The target is an excisionase-family DNA binding domain-containing protein from Acidobacteriaceae.

Target sequence: MPSDLYGIEDQNAPGKKPPASAGGFVPERLLDSDEAAKIMNVHPKTLQKLARKGIVRGVHVGKLWRFRASTIEDWIQRQLAS

Starting nanobody binder, numbered sequentially along the chain: QLQLVESGGGLVQPGGSLRLSCEASGFTSSSSITGWYRQAPGKQRELVAYINPGGYTNYADSVKGRFTISRDNAKNTVYLQMNSLRPEDTAIYYCAKLEFLPGDRFESYWGKGTPVTVSS

All structures and binding outcomes here are computed predictions, not measurements.

## Design 1: four positions

Is binding preserved when the starting binder, the first template, takes asparagine 52 to glutamine, tyrosine 56 to methionine, leucine 98 to serine and serine 108 to histidine?

No, predicted binding is greatly reduced. In the template, Asn52 hydrogen-bonds to the target's backbone at Lys38 and Ile39, and Tyr56 to its Glu73. Leu98 lies against target Gln79 and Leu80, while Ser108 bonds to the backbone of Leu80 and Ser82. The variant cannot be placed reliably, and no single edit can be blamed.

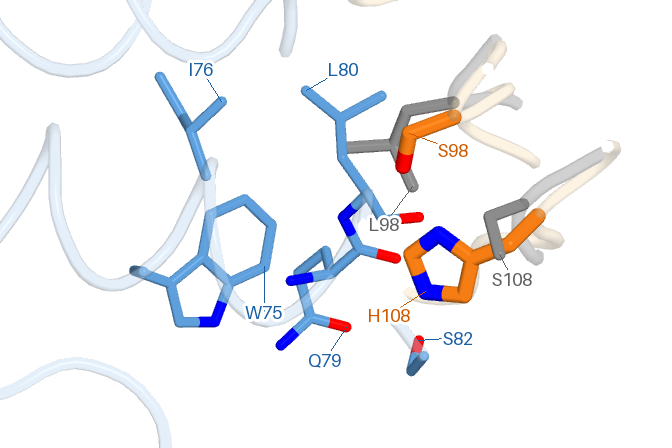
Serine 108 to histidine and leucine 98 to serine, overlaid on the earlier pose, with old side chains gray, new ones orange and target residues, including Gln79 and Leu80, blue. These views use one predicted model apiece and draw its polar contacts as dashes; the text goes by what most predictions agree on, which may be fewer bonds.

## Design 2: position 58

What happens to binding when the binder carries asparagine 58 to tyrosine?

It is predicted to deteriorate, so the template stays. The edit removes an amide that hydrogen-bonds to target Glu73. That may be the cost, but the variant's pose is too uncertain to show what the ring does instead.

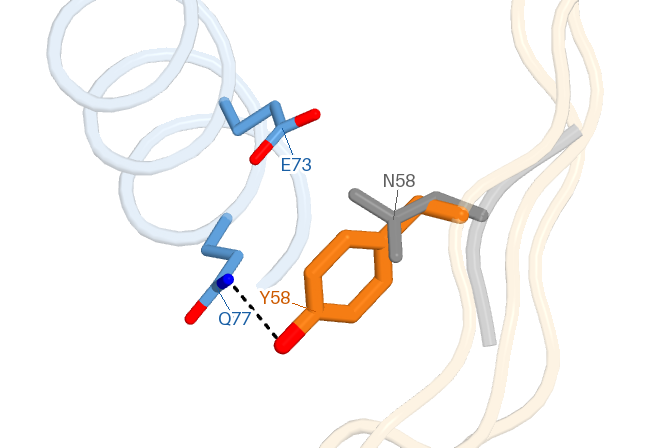
Asparagine 58 to tyrosine, beside target Glu73 and Gln77.

## Design 3: position 56

Relative to the template, would tyrosine 56 to leucine be expected to raise or lower binding?

Lower it, most likely, and the edit is dropped. Binder Tyr56 rests on target Ile39 and hydrogen-bonds to Glu73. No dependable pose emerges with leucine, which is hydrophobic but has no side-chain donor for that bond.

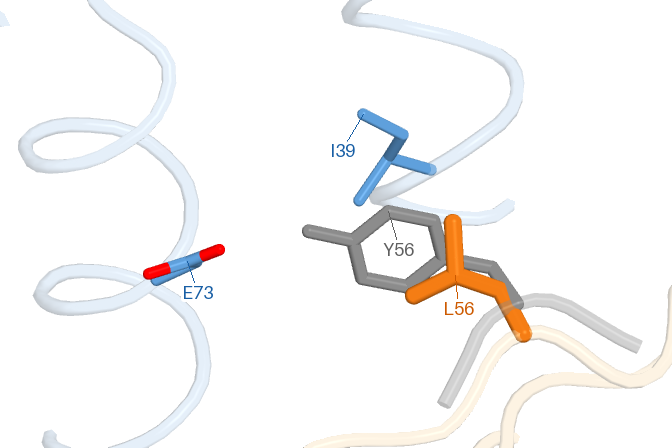
Tyrosine 56 to leucine, with target Ile39 and Glu73.

## Design 4: position 106

Is the phenylalanine 106 to tyrosine variant better, worse or the same as the template?

Better, by prediction, and it becomes the template. This CDR3 ring keeps its contact with target Trp75 but trades Val42 and Leu50 for Ile55 and Gln79. Binder Ser108 also gains a hydrogen bond to the Gln79 backbone. A ring with a polar tip plausibly suits this mix of hydrophobic and polar neighbours.

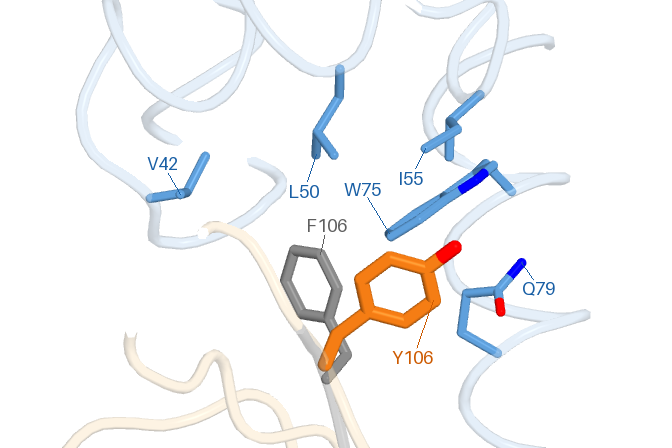
Phenylalanine 106 to tyrosine, among target Val42, Leu50, Ile55, Trp75 and Gln79.

## Design 5: position 52

Is binding preserved in the asparagine 52 to leucine variant?

No, it is predicted to fall sharply, and Asn52 stays. Its amide hydrogen-bonds to the target's backbone at Lys38 and Ile39. Leucine is similar in size but cannot make those bonds, which probably explains why the variant finds no convincing pose.

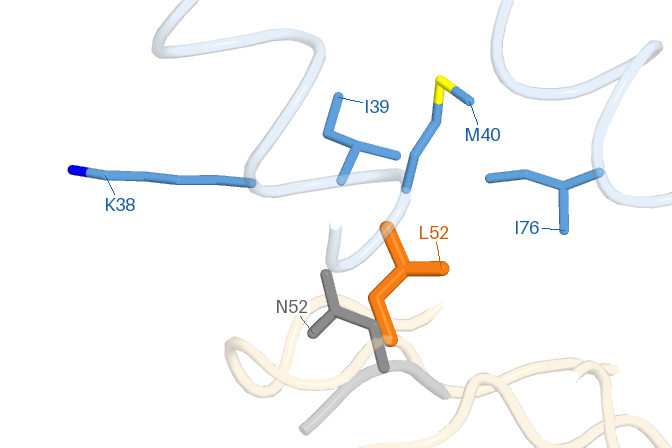
Asparagine 52 to leucine, overlaid on the earlier pose near target Lys38 and Ile39.

## Design 6: position 35

What happens to binding with glycine 35 to alanine?

Predicted binding deteriorates badly, so the template is unchanged. Binder Gly35 only grazes target Leu80, yet adding a methyl group leaves no reliable pose. There may be no room for a side chain, or the binder may need glycine's backbone freedom.

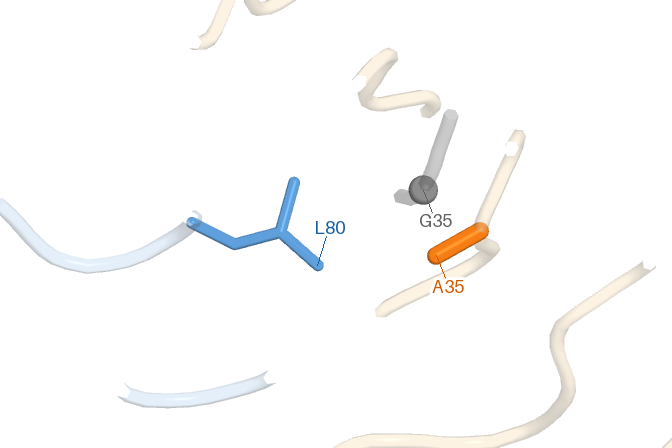
Glycine 35 to alanine, beside target Leu80.

## Design 7: position 35

Would glycine 35 to lysine be expected to raise or lower binding?

Lower it greatly, the prediction says, and Gly35 remains. Lysine brings a long, charged chain to where glycine just reaches the target's hydrophobic Leu80. The pose is unresolved, but crowding would account for both this result and alanine's.

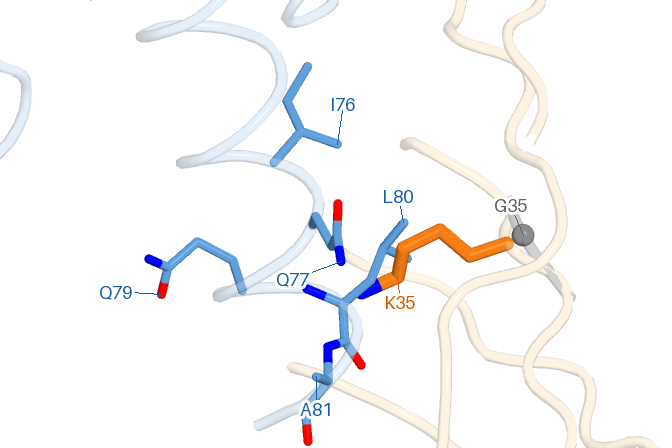
Glycine 35 to lysine, overlaid on the earlier pose near target Ile76, Gln77 and Leu80.

## Design 8: position 100

Is the phenylalanine 100 to glycine variant better, worse or the same for binding?

It is predicted to be worse and is set aside. Binder Phe100 covers target Met40, Val42 and Trp75, whereas glycine makes no lasting contact. Nearby, binder Asp104 shifts its packing from target Lys49 to Thr46, and Tyr106 from target Ile55 and Gln79 to Val42. The ring seems both to bury a hydrophobic patch and to position CDR3.

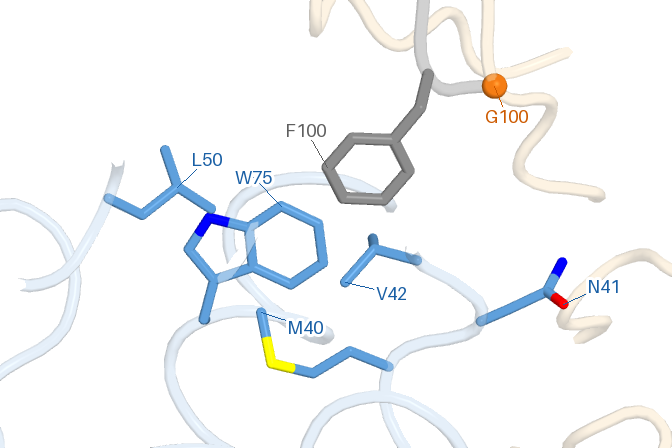
Phenylalanine 100 to glycine, with target Met40, Val42 and Trp75.

## Design 9: position 106

Does the tyrosine 106 to leucine variant preserve binding?

No, computed binding drops steeply, so Tyr106 is kept. Its ring lies against target Ile55, Trp75 and Gln79, while the leucine variant has no trustworthy pose. Both phenylalanine and tyrosine fare better, suggesting that this surface needs a broad aromatic face.

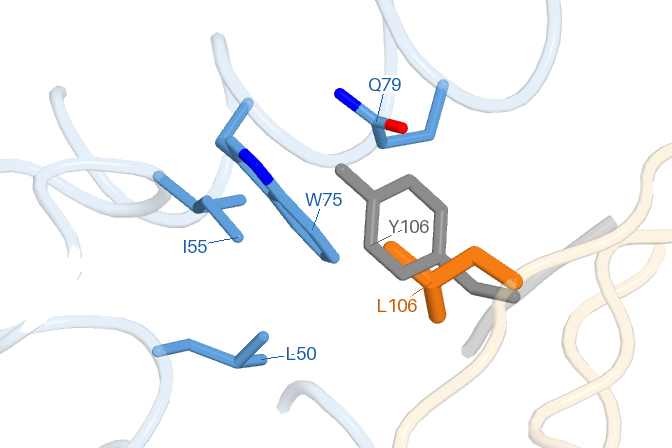
Tyrosine 106 to leucine, among target Ile55, Trp75 and Gln79.

## Design 10: position 56

What happens when the binder carries tyrosine 56 to asparagine?

Binding is predicted to deteriorate severely, and the edit is discarded. In this template, Tyr56 presses against target Ile39 and Glu73 and hydrogen-bonds to the latter. Asparagine, apparently too short, only brushes target Lys38 and Ile39. Binder Asn58 picks up a bond to Glu73, but that does not compensate.

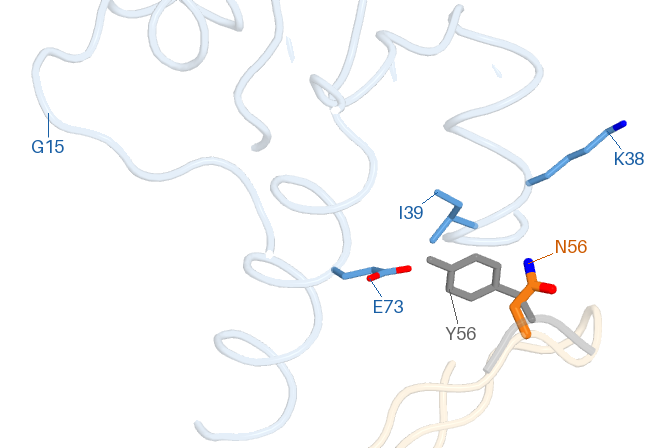
Tyrosine 56 to asparagine, near target Lys38, Ile39 and Glu73.

## Design 11: position 56

Relative to the template, should tyrosine 56 to phenylalanine raise or lower binding?

It is expected to lower it greatly, so Tyr56 stays. Phenylalanine keeps the packing against target Ile39 and Glu73 but loses the hydrogen bond, and a new bond from binder Ser31 to target Asn41 does not offset this. Since only the hydroxyl is removed, its bond to the Glu73 carboxylate appears crucial.

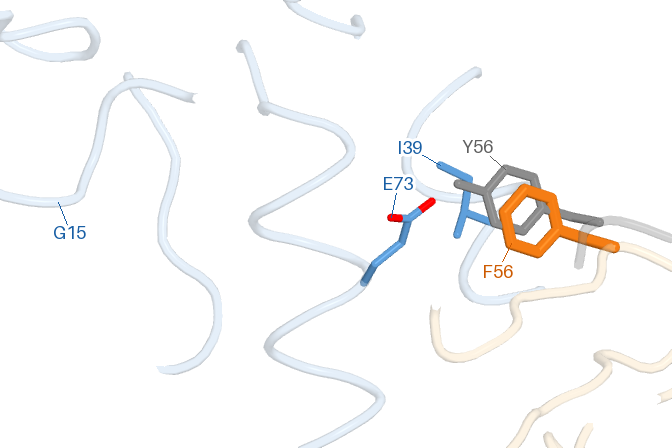
Tyrosine 56 to phenylalanine, beside target Ile39 and Glu73.

## Design 12: position 53

Is the proline 53 to asparagine variant better, worse or the same as the template?

Its predicted binding is better, and it becomes the template. Pro53 sits against target Asn41, which the new side chain hardly reaches. However, binder Ser31 gains a hydrogen bond to the Asn41 backbone, and binder Asn52 now packs against Asn41. Removing the rigid proline may let these neighbours settle more closely.

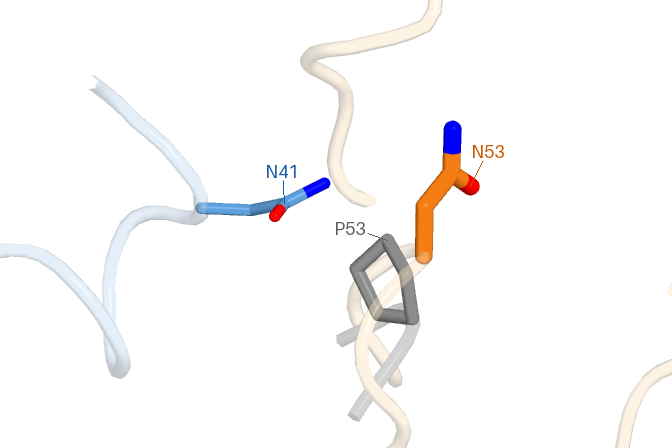
Proline 53 to asparagine, next to target Asn41.

## Design 13: four positions

Is binding preserved with serine 31 to asparagine, asparagine 58 to tyrosine, tyrosine 106 to leucine and serine 108 to threonine together?

No, modelled binding is much reduced, and none is carried forward. Asn31 adds contacts with target Asn41, and Tyr58 packs against target Glu73. But Leu106 holds only target Trp75, losing Ile55 and Gln79, and Thr108 trades a bond to the target's Ser82 backbone for contact with Leu80. Design 9 makes Leu106 a likely contributor, though the other edits may share the blame.

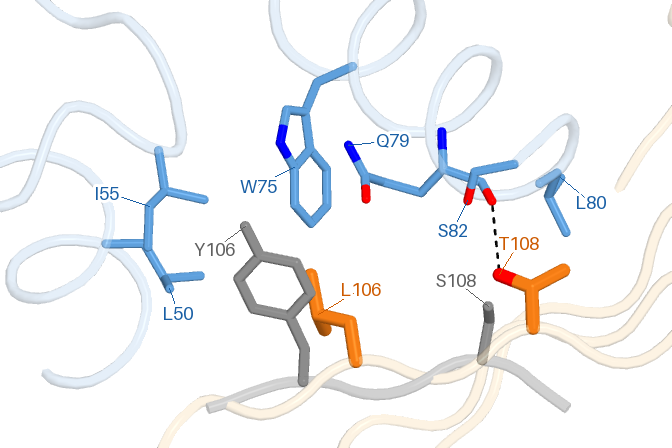
Tyrosine 106 to leucine and serine 108 to threonine, with target Ile55, Trp75, Gln79, Leu80 and Ser82.

## Design 14: position 31

What does serine 31 to glycine do to binding?

Binding is predicted to weaken, so Ser31 is retained. Serine hydrogen-bonds to the backbone of target Asn41, while glycine makes only glancing contact. That lost bond probably matters more than the packing that binder Ser108 gains on target Leu80.

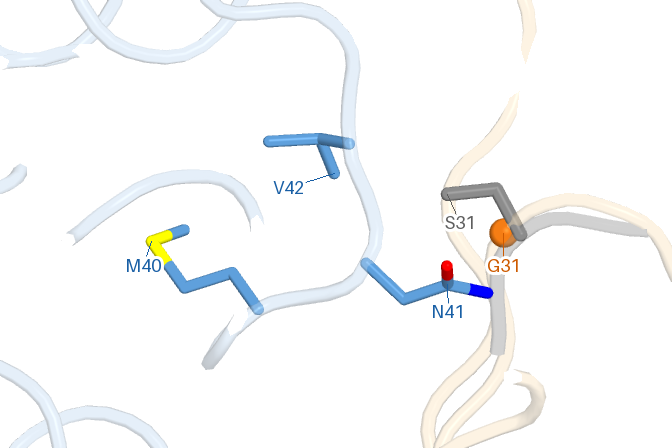
Serine 31 to glycine, near target Met40, Asn41 and Val42.

## Design 15: four positions

Would combining tyrosine 50 to phenylalanine, asparagine 53 to aspartate, threonine 57 to phenylalanine and asparagine 58 to tyrosine raise or lower binding?

Raise it, according to the prediction, and all four enter the template. Phe50 keeps target Ile76 and Leu80 and adds Glu73, which Tyr58 also contacts more fully than asparagine did. Position 53 still just skims target Asn41, and position 57 has no consistent contact before or after.

The pose shifts: binder Ala96 meets target Leu80, binder Tyr37 loses its hold on target Gln77 and Leu80, and binder Ser30 loses a backbone bond to Asn41. No one edit earns the credit. Tyr58 alone is unfavorable in design 2, so its effect may depend on its surroundings.

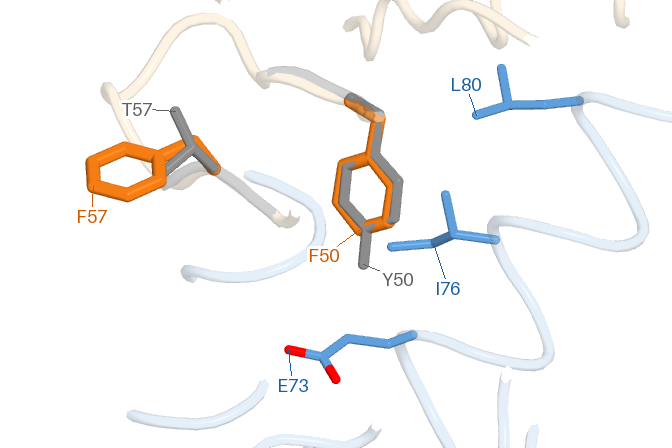
Tyrosine 50 to phenylalanine and threonine 57 to phenylalanine, with the old binder overlaid on the new pose and target Glu73, Ile76 and Leu80 drawn.

## Design 16: position 30

Is the serine 30 to alanine variant better, worse or the same?

About the same in predicted binding, so the template stands. Either residue makes only marginal contact with target Asn41, suggesting that this hydroxyl contributes little.

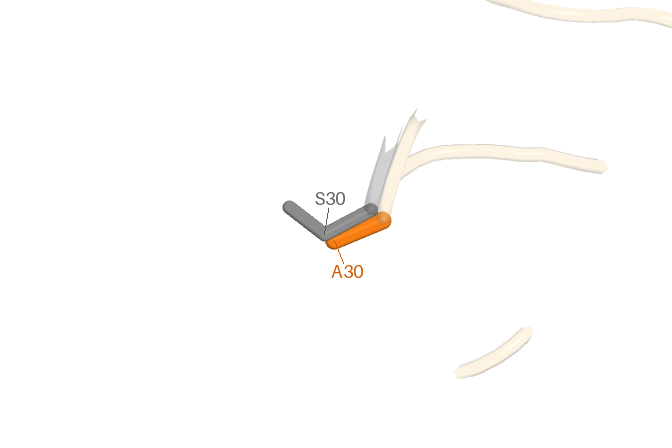
Serine 30 to alanine, with no target residue near enough to draw.

## Design 17: four positions

Is binding preserved with phenylalanine 50 to tryptophan, aspartate 53 to histidine, tyrosine 56 to leucine and phenylalanine 100 to isoleucine?

No, it is predicted to be far weaker, and the edits are dropped. They enlarge the ring against target Glu73, Ile76 and Leu80, alter a light contact with Asn41, remove the hydroxyl bonded to Glu73, and take the ring off Met40, Val42 and Trp75. Leu56 is unfavorable alone in design 3, but with four edits and no reliable pose, each one's share is unknown.

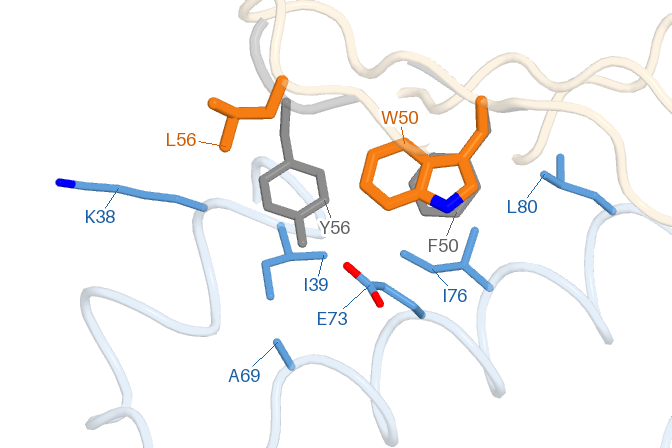
Tyrosine 56 to leucine and phenylalanine 50 to tryptophan, overlaid on the earlier pose near target Ile39, Glu73, Ile76 and Leu80.

## What the predictions favor

The best overall is design 15, with far better predicted binding than the start and a confidently modelled interface. It carries tyrosine 50 to phenylalanine, proline 53 to aspartate, threonine 57 to phenylalanine, asparagine 58 to tyrosine and phenylalanine 106 to tyrosine.

Final sequence: QLQLVESGGGLVQPGGSLRLSCEASGFTSSSSITGWYRQAPGKQRELVAFINDGGYFYYADSVKGRFTISRDNAKNTVYLQMNSLRPEDTAIYYCAKLEFLPGDRYESYWGKGTPVTVSS

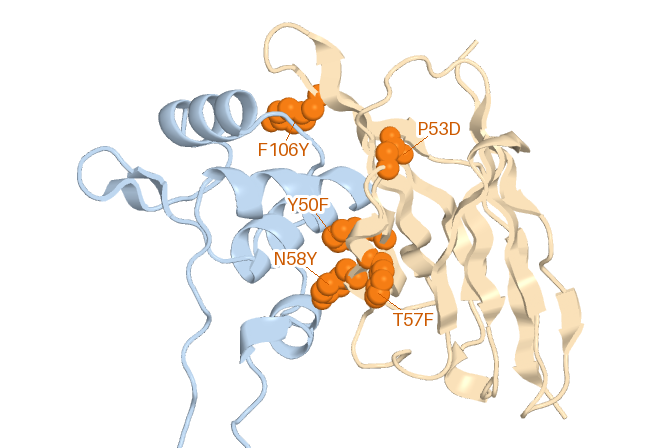
The whole final complex, with the target pale blue, the binder pale orange and side chains that differ from the start as orange spheres.

The predictions favor aromatic cover for the target's hydrophobic surface: binder Phe100 on Met40, Val42 and Trp75, binder Tyr106 on Ile55 and Trp75, and binder Phe50 on Ile76 and Leu80. They also favor precise polar anchors: binder Tyr56 with its hydroxyl on target Glu73, the Asn52 amide on the target backbone at Lys38 and Ile39, and Ser31 on that of Asn41.

Binder position 53 does better with asparagine than proline, and position 30 tolerates alanine. Phe50, Asp53, Phe57 and Tyr58 are supported only as a set. The predictions argue against adding a side chain at binder position 35, putting leucine at 52 or 106, trimming 31 or 100 to glycine, and replacing Tyr56, even with phenylalanine.